Engineer: The target is an Hpt domain-containing protein from Verrucomicrobiota.

Target sequence: MSTDTPIDPEAIENLRALNPDDDDAFLKDIIGIFLEDTPQRIAELKQCLVSYDQPKFTRAAHSIKGSASNLGASLVRSVAEQIEHQSRNSGLGEMEPFIQKLESEFAVAKAELDRIAGL

Starting binder: DPDDPDNDPGSFHAELRRPFKRLLRMLTRAAIAAYKAGGKAGMKEYRRILREIKAVKKQLKKVERQMAQ

Structure prediction before any mutation:
């Protein structure tokens, strides 16, 4: 179940269990931060392609990897990890398809997180 | 959080930690209240809340390790 879904339900339940009597307010806060920040990091990736700023690009990919891991967004994490690794080792060539895949996986994760948070 | 000097300005790490810190503050206030209420029930609730604080701190450390990788 969890390895085949856009959001690992165990990661969500671990966060929910930290404050179970708050109508998911704590969980919703964490989800909201992820959903707001990730598009900003993706915009940063695109800006770094224009400016040729490889270190900042790699750091933005790293940030997405870390935040996706915390939410159980395993496919977003996997693509962000590929982007981070490739940018660190091989530079910024031909990154647009990877960023498009990251955007696609984020859209799928967002839809599931919206359902989880009752949005 | 750009207004928190303990946070790296513009860092996602700072934003992700904020709800955890708010939860810890709430639990700490509840623990103090339980301890002040006293008695068998108050001390039982105090110890329960201390276990919850430990669990929240453990998860926050996990989040911080994952962001630092």
């Amino acid at each position: 179940m969890s390895t085949d879904t856009p959001i690992d339900p165990e990661a969500i339940e671990n966060l929910r269990a930290l404050n179970p009597d708050d109508d998911d307010a704590f969980l919703k806060d964490i989800i909201g931060i992820f959903l707001e920040d990730t598009p900003q990091r993706i915009a940063e990736l695109k800006q770094c392609l224009v400016s040729y700023d490889q270190p900042k690009f790699t750091r933005a990919a790293h940030s997405i990897k870390g935040s996706a891991s915390n939410l159980g967004a395993s496919l977003v994490r996997s693509v962000a990890e590929q982007i981070e690794h490739q940018s660190r080792n091989s530079g910024l060539g031909e990154m647009e398809p990877f960023i498009q895949k990251l955007e696609s996986e984020f859209a799928v994760a967002k839809a599931e997180l919206d359902r989880i948070a009752g949005l | 959080d750009p207004d928190d000097p303990d946070n790296d300005p513009g860092s996602f790490h700072a934003e992700l930690r904020r709800p955890f810190k708010r939860l810890l503050r709430m639990l700490t206030r509840a623990a103090i209240a339980a301890y002040k209420a006293g008695g068998k029930a108050g001390m039982k609730e105090y110890r329960r809340i201390l276990r919850e604080i430990k669990a929240v701190k453990k998860q926050l450390k996990k989040v911080e390790r994952q962001m630092a990788q």

Analyst: Every structure and outcome here reflects a computed prediction of the interface, not a laboratory measurement.

Engineer: The first step is p.Pro19Leu, in the binder's first helix. What happens?

Analyst: It is predicted to bind about as well as the start, which remains the current lead. Proline rests against target Phe26, Asp29, Ile30 and Ile33, while leucine keeps only Asp29 and Ile33. Binder Val63 and Met67 also lose their contacts, at no apparent net cost.

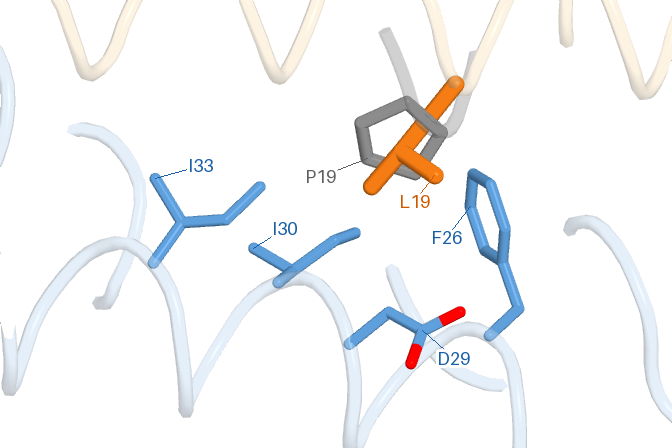
Binder p.Pro19Leu beside target Phe26, Asp29, Ile30 and Ile33, with the old side chain gray, the new one orange and target residues blue. The close-ups each come from a single predicted structure, whose polar contacts are dashed; the text goes by what most predictions agree on, which may be fewer bonds.

Engineer: What about p.Phe20Leu, one position along?

Analyst: Predicted binding is far worse. Binder Phe20 sits against the hydrophobic target residues Leu18, Phe26 and Ile30, and with leucine the binder cannot be placed reliably. The smaller side chain probably fails to fill the space the ring occupies.

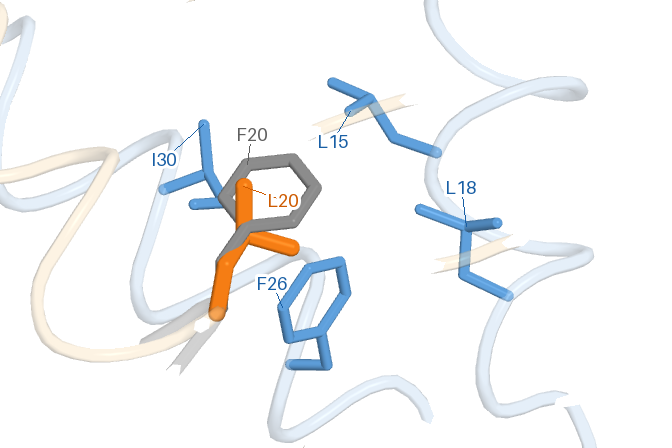
Binder p.Phe20Leu overlaid on the earlier pose, with target Leu15, Leu18, Phe26 and Ile30.

Engineer: And p.Phe20Leu together with p.Met26Lys in the first helix and p.Ala68Arg in the second?

Analyst: That too is predicted to bind far worse than the start, again without a trustworthy placement. Binder Met26 and Ala68 originally just graze target Asn19 and His62, respectively. Positive charges at these margins do not make up for the missing ring.

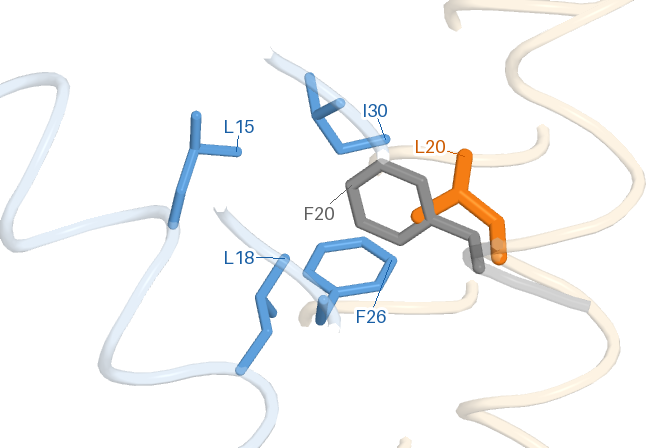
Binder p.Phe20Leu with target Leu15, Leu18, Phe26 and Ile30.

Engineer: How does p.Leu23Glu fare, in the first helix?

Analyst: Predicted binding is about level, so the start stays. Leucine nestles against target Leu18, Asn19 and Phe26, whereas glutamate finds no lasting partner and the binder sits differently. The contacts don't explain the tie, and it is no evidence that this patch accepts a charge.

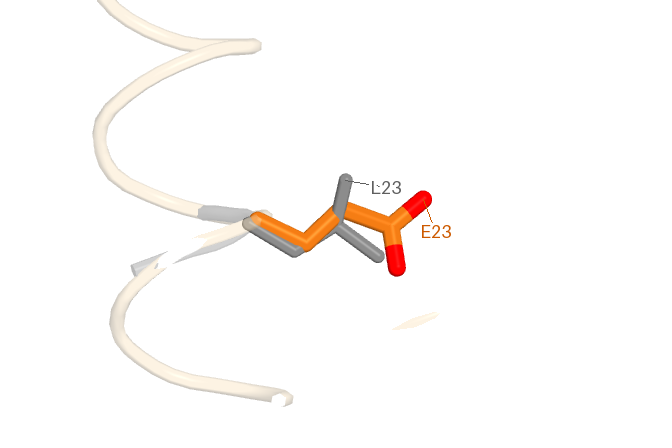
Binder p.Leu23Glu, with the old binder overlaid on the new pose.

Engineer: Next are p.Asp4Asn in the opening loop, and p.Pro19Arg and p.Leu27His in the first helix.

Analyst: This variant is predicted to bind far better and becomes the current lead. Binder Arg19 keeps proline's packing against target Phe26, Ile30 and Ile33, and takes over from binder Arg22 in a salt bridge with target Asp29. Its long stem and charged tip plausibly suit a greasy patch with an acidic rim.

Binder His27 hydrogen-bonds to the backbone of target Leu18, where leucine had no stable contact, and position 4 stays unengaged. Binder Glu52 also reaches target Pro20. The mutations arrive together, so none can take sole credit.

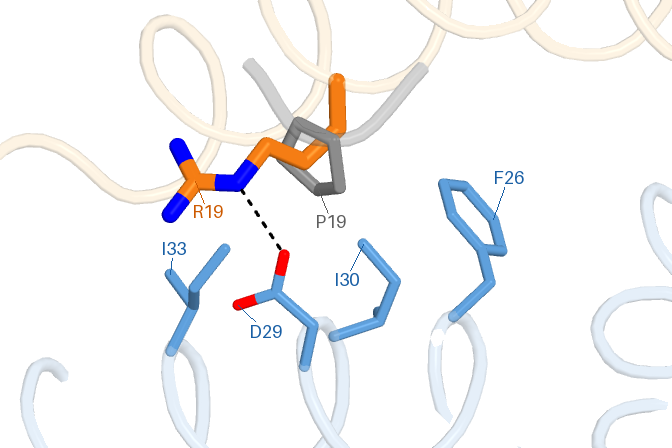
Binder p.Pro19Arg with target Phe26, Asp29, Ile30 and Ile33.

Engineer: On that design, what do p.Phe12Tyr and p.Leu16Pro in the first helix do, with p.Gln66Phe in the second?

Analyst: Modelled binding is far worse. In the current lead, binder Phe12 lies among target Ile33, Phe34, Asp37, Ser67, Asn70 and Leu71. Binder Leu16 meets target Ile30 and Asn70, and binder Gln66 hydrogen-bonds to that same asparagine. All the replacements disengage, and the pose changes. Proline may distort the helix, or tyrosine's hydroxyl may fit poorly, but the causes can't be separated.

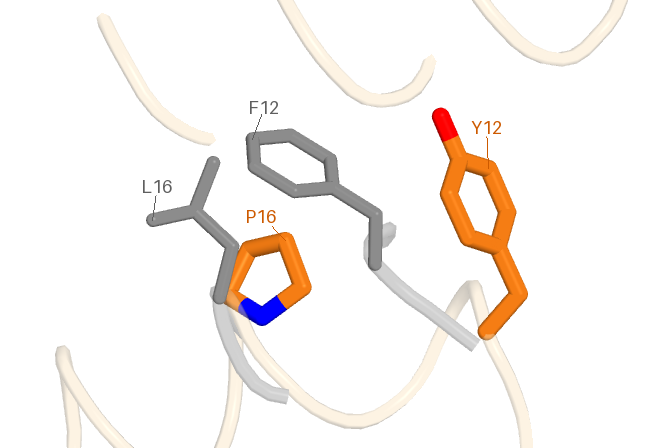
Binder p.Phe12Tyr and p.Leu16Pro, with the old binder overlaid on the new pose.

Engineer: What about p.His27Leu, with p.Val56Leu and p.Gln66Thr in the second helix?

Analyst: The combination is predicted to bind far worse. Binder position 27 loses its hydrogen bond to target Leu18, although Leu56 touches that residue as valine did. Binder Thr66 leans on target Gly66 but lacks glutamine's bond to target Asn70, perhaps being too short. Either lost bond, or the added bulk at 56, could contribute.

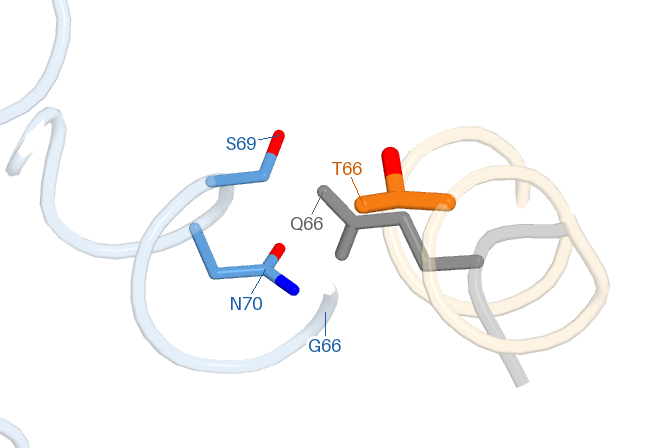
Binder p.Gln66Thr with target Gly66, Ser69 and Asn70, the old binder overlaid on the new pose.

Engineer: Suppose p.His27Leu comes instead with p.Met26Ser and the loop mutation p.Asp8Gln?

Analyst: Predicted binding hardly changes, and the current lead stands. The bond to target Leu18 disappears again, binder Ser26 loses methionine's faint touch on target Asn19, and position 8 remains free. New contacts from binder Pro5 and Asp6 to target Arg59 and Ser63 may compensate. Still, binder His27 looks dispensable here, which points toward positions 56 or 66 in the previous step.

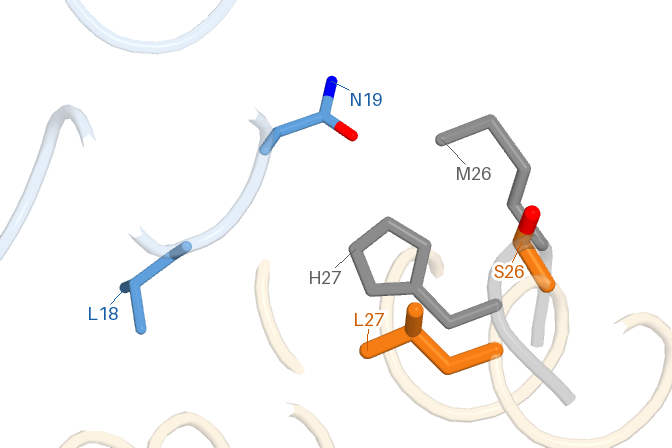
Binder p.His27Leu and p.Met26Ser with target Leu18 and Asn19.

Engineer: What does p.Glu15Arg do in the first helix?

Analyst: It is predicted to bind better and is carried forward as the current lead. Both side chains lie against target Ile33, but arginine adds a salt bridge to target Glu36. Since the mutation comes alone, matching that acid's charge is a likely explanation. Binder Pro5, Asp6 and His13 also pick up target Arg59, Ser63 and Ser67, respectively.

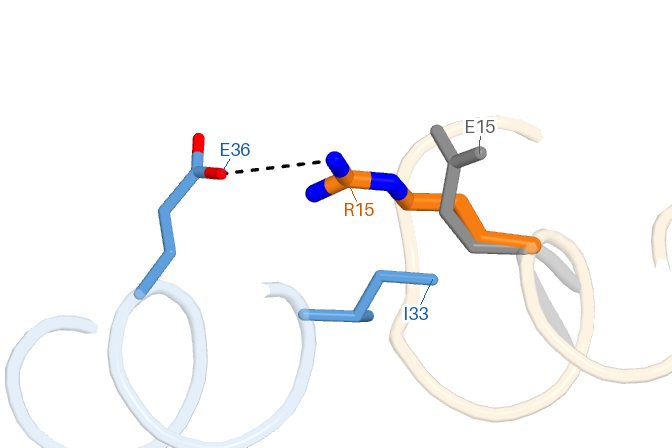
Binder p.Glu15Arg with target Ile33 and Glu36.

Engineer: How about p.Asn4Trp in the loop, with p.Lys62Tyr and p.Gln66Lys in the second helix?

Analyst: Binding is expected to be worse. Binder Tyr62 gives up lysine's hydrogen bond to target Ser69, and binder Lys66 loses glutamine's bonds to target Asn70 and the Gly66 backbone. Tryptophan only skims target Arg59, as asparagine did, while neighboring loop contacts vanish. Losing these polar links may account for the decline.

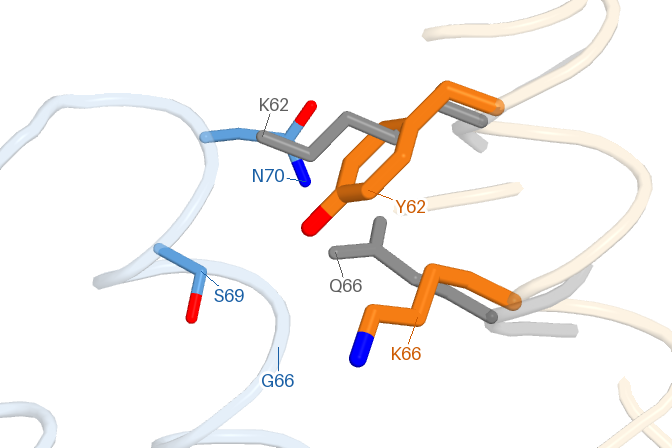
Binder p.Gln66Lys and p.Lys62Tyr with target Gly66, Ser69 and Asn70.

Engineer: And p.Arg15Tyr, p.Met26His and p.Lys62Thr together?

Analyst: That set is predicted to bind worse. Binder Tyr15 keeps target Ile33 and hydrogen-bonds to target Asp29, but forfeits the salt bridge to Glu36. Binder Thr62 no longer bonds to target Ser69, and binder His26 has no steady partner. The long, positive side chains seem better suited, though neither is isolated here.

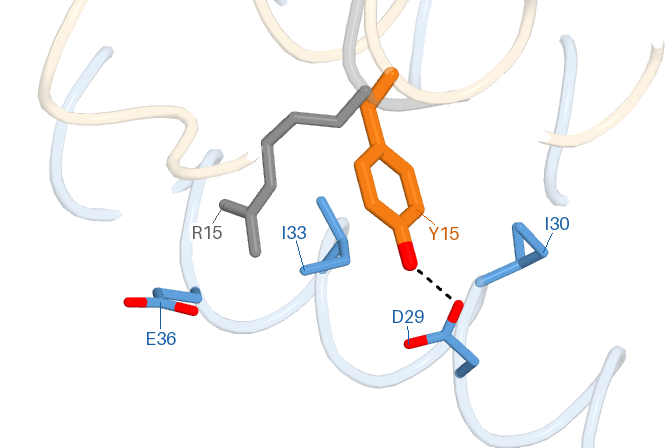
Binder p.Arg15Tyr with target Asp29, Ile30, Ile33 and Glu36.

Engineer: What happens with p.Leu23His alone?

Analyst: The prediction is far worse binding. Histidine still touches target Asn19 and Phe26, but trades packing against Leu18 for a hydrogen bond to its backbone, and binder Glu52 leaves target Pro20. Nonpolar packing may matter in this pose. Glutamate's earlier tie came with a different pose, so it isn't a general rule against polar residues.

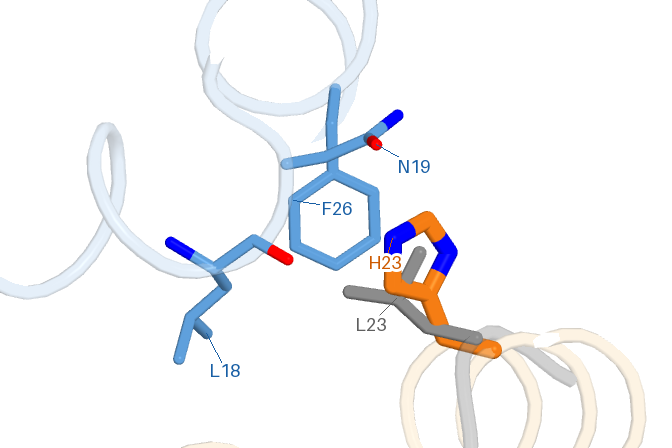
Binder p.Leu23His with target Leu18, Asn19 and Phe26.

Engineer: And p.Asn4Leu, back in the loop?

Analyst: It is predicted to bind much the same and isn't kept. Asparagine only brushes target Arg59, and leucine makes no consistent contact. Binder Pro5 and Asp6 disengage while binder His13 gains a hydrogen bond to target Asn70, suggesting that the loop's contacts are minor or replaceable.

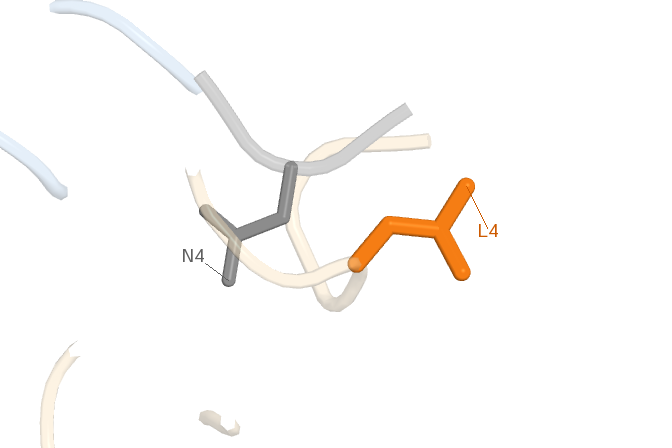
Binder p.Asn4Leu, with the old binder overlaid on the new pose.

Engineer: What follows from p.Asp6Glu in the loop, plus p.Phe20Tyr and p.Gln66Met?

Analyst: Predicted binding is worse. Binder Glu6 preserves the hydrogen bond to target Ser63, while binder Tyr20 holds target Leu18 and Phe26 but loses Leu15. Methionine cannot reproduce glutamine's hydrogen bonds to target Gly66 and Asn70. That loss, or a hydroxyl on a hydrophobic patch, could be responsible.

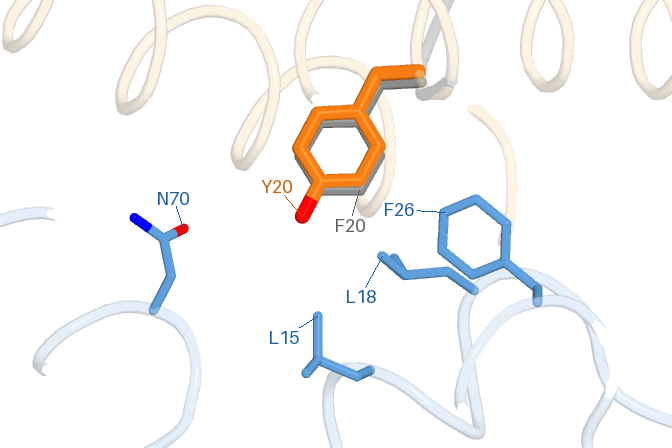
Binder p.Phe20Tyr with target Leu15, Leu18, Phe26 and Asn70.

Engineer: How does p.Phe12Met do by itself?

Analyst: It is predicted to bind worse. Methionine maintains none of the ring's contacts around target Ile33, Phe34 and Leu71. The binder shifts, and its His13 and Leu16 lose contacts too. A flexible hydrophobic chain apparently can't replace the broad, rigid ring as an anchor.

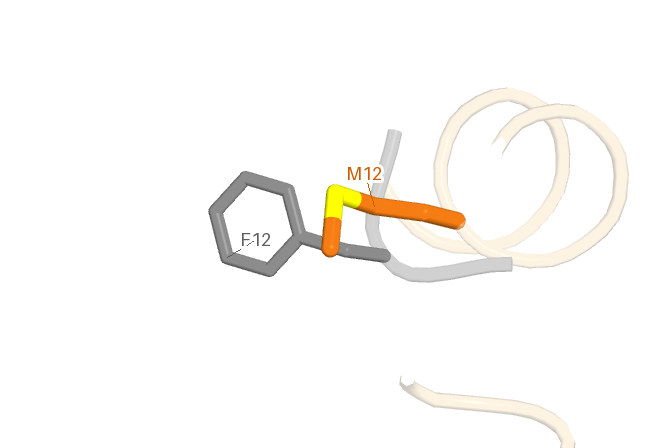
Binder p.Phe12Met, with the old binder overlaid on the new pose.

Engineer: What about p.Ala55Leu in the second helix?

Analyst: Modelled binding is essentially unchanged, so alanine stays. It scarcely reaches target Leu18, whereas leucine settles against target Ala17. Meanwhile binder Phe20 loses target Leu15, so the extra bulk may simply exchange one contact for another.

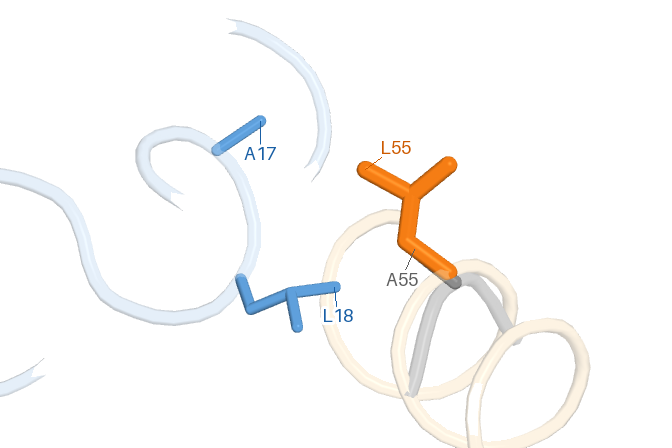
Binder p.Ala55Leu with target Ala17 and Leu18.

Engineer: And p.Leu23Met?

Analyst: It is predicted to bind about equally well, leaving the current lead in place. Methionine covers target Leu18, Asn19 and Phe26 just as leucine does, consistent with a similarly sized nonpolar chain doing the same job.

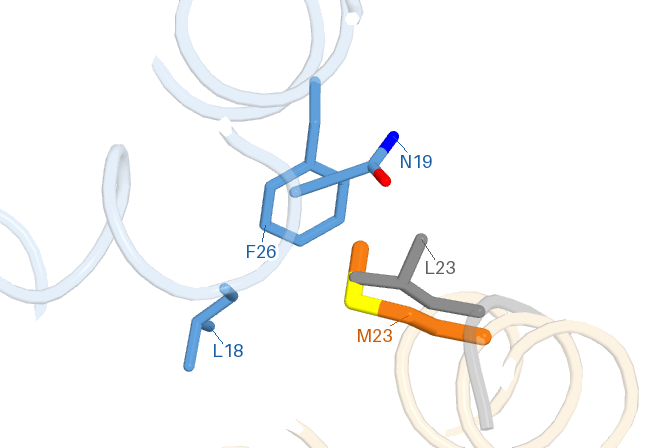
Binder p.Leu23Met with target Leu18, Asn19 and Phe26.

Engineer: Which design ranks best overall?

Analyst: The one carrying p.Asp4Asn, p.Glu15Arg, p.Pro19Arg and p.Leu27His. It is predicted to bind far better than the start, with a confidently modelled interface.

Final sequence: DPDNPDNDPGSFHARLRRRFKRLLRMHTRAAIAAYKAGGKAGMKEYRRILREIKAVKKQLKKVERQMAQ

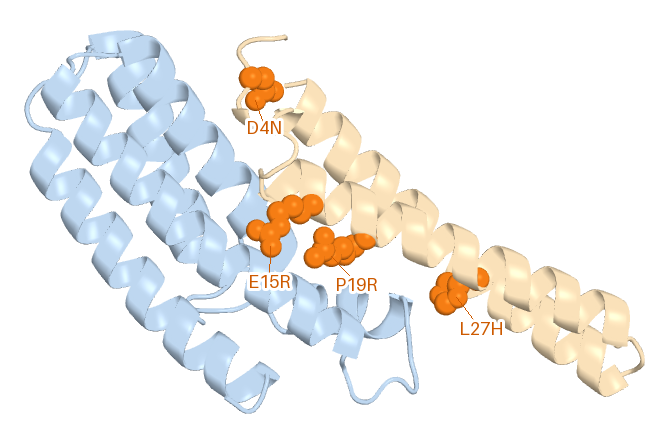
The final complex, with the target pale blue, the binder pale orange and side chains that differ from the start as orange spheres.

Engineer: So what does this target want from a binder?

Analyst: The predictions favor a hydrophobic face on the first helix, anchored by phenylalanine at binder position 12, near target Phe34 and Leu71, and at 20, against target Leu15, Leu18 and Phe26. Binder Leu16 and leucine or methionine at 23 complete that face. Alongside it, they favor arginine at 15 to pair with target Glu36. Arginine at 19 pairs similarly with target Asp29, though its benefit is never isolated.

On the second helix, they favor keeping binder Val56 against target Leu18, and the long hydrogen-bonding binder residues Lys62 and Gln66 facing target Ser69, Gly66 and Asn70. That evidence comes from combined mutations. Binder positions 4 and 55 look more forgiving.

The clearest things to avoid are smaller, nonaromatic replacements for either phenylalanine, and histidine at 23. With less certainty, the predictions also disfavor tyrosine at the anchors, proline at 16 and giving up glutamine's hydrogen bonds at 66.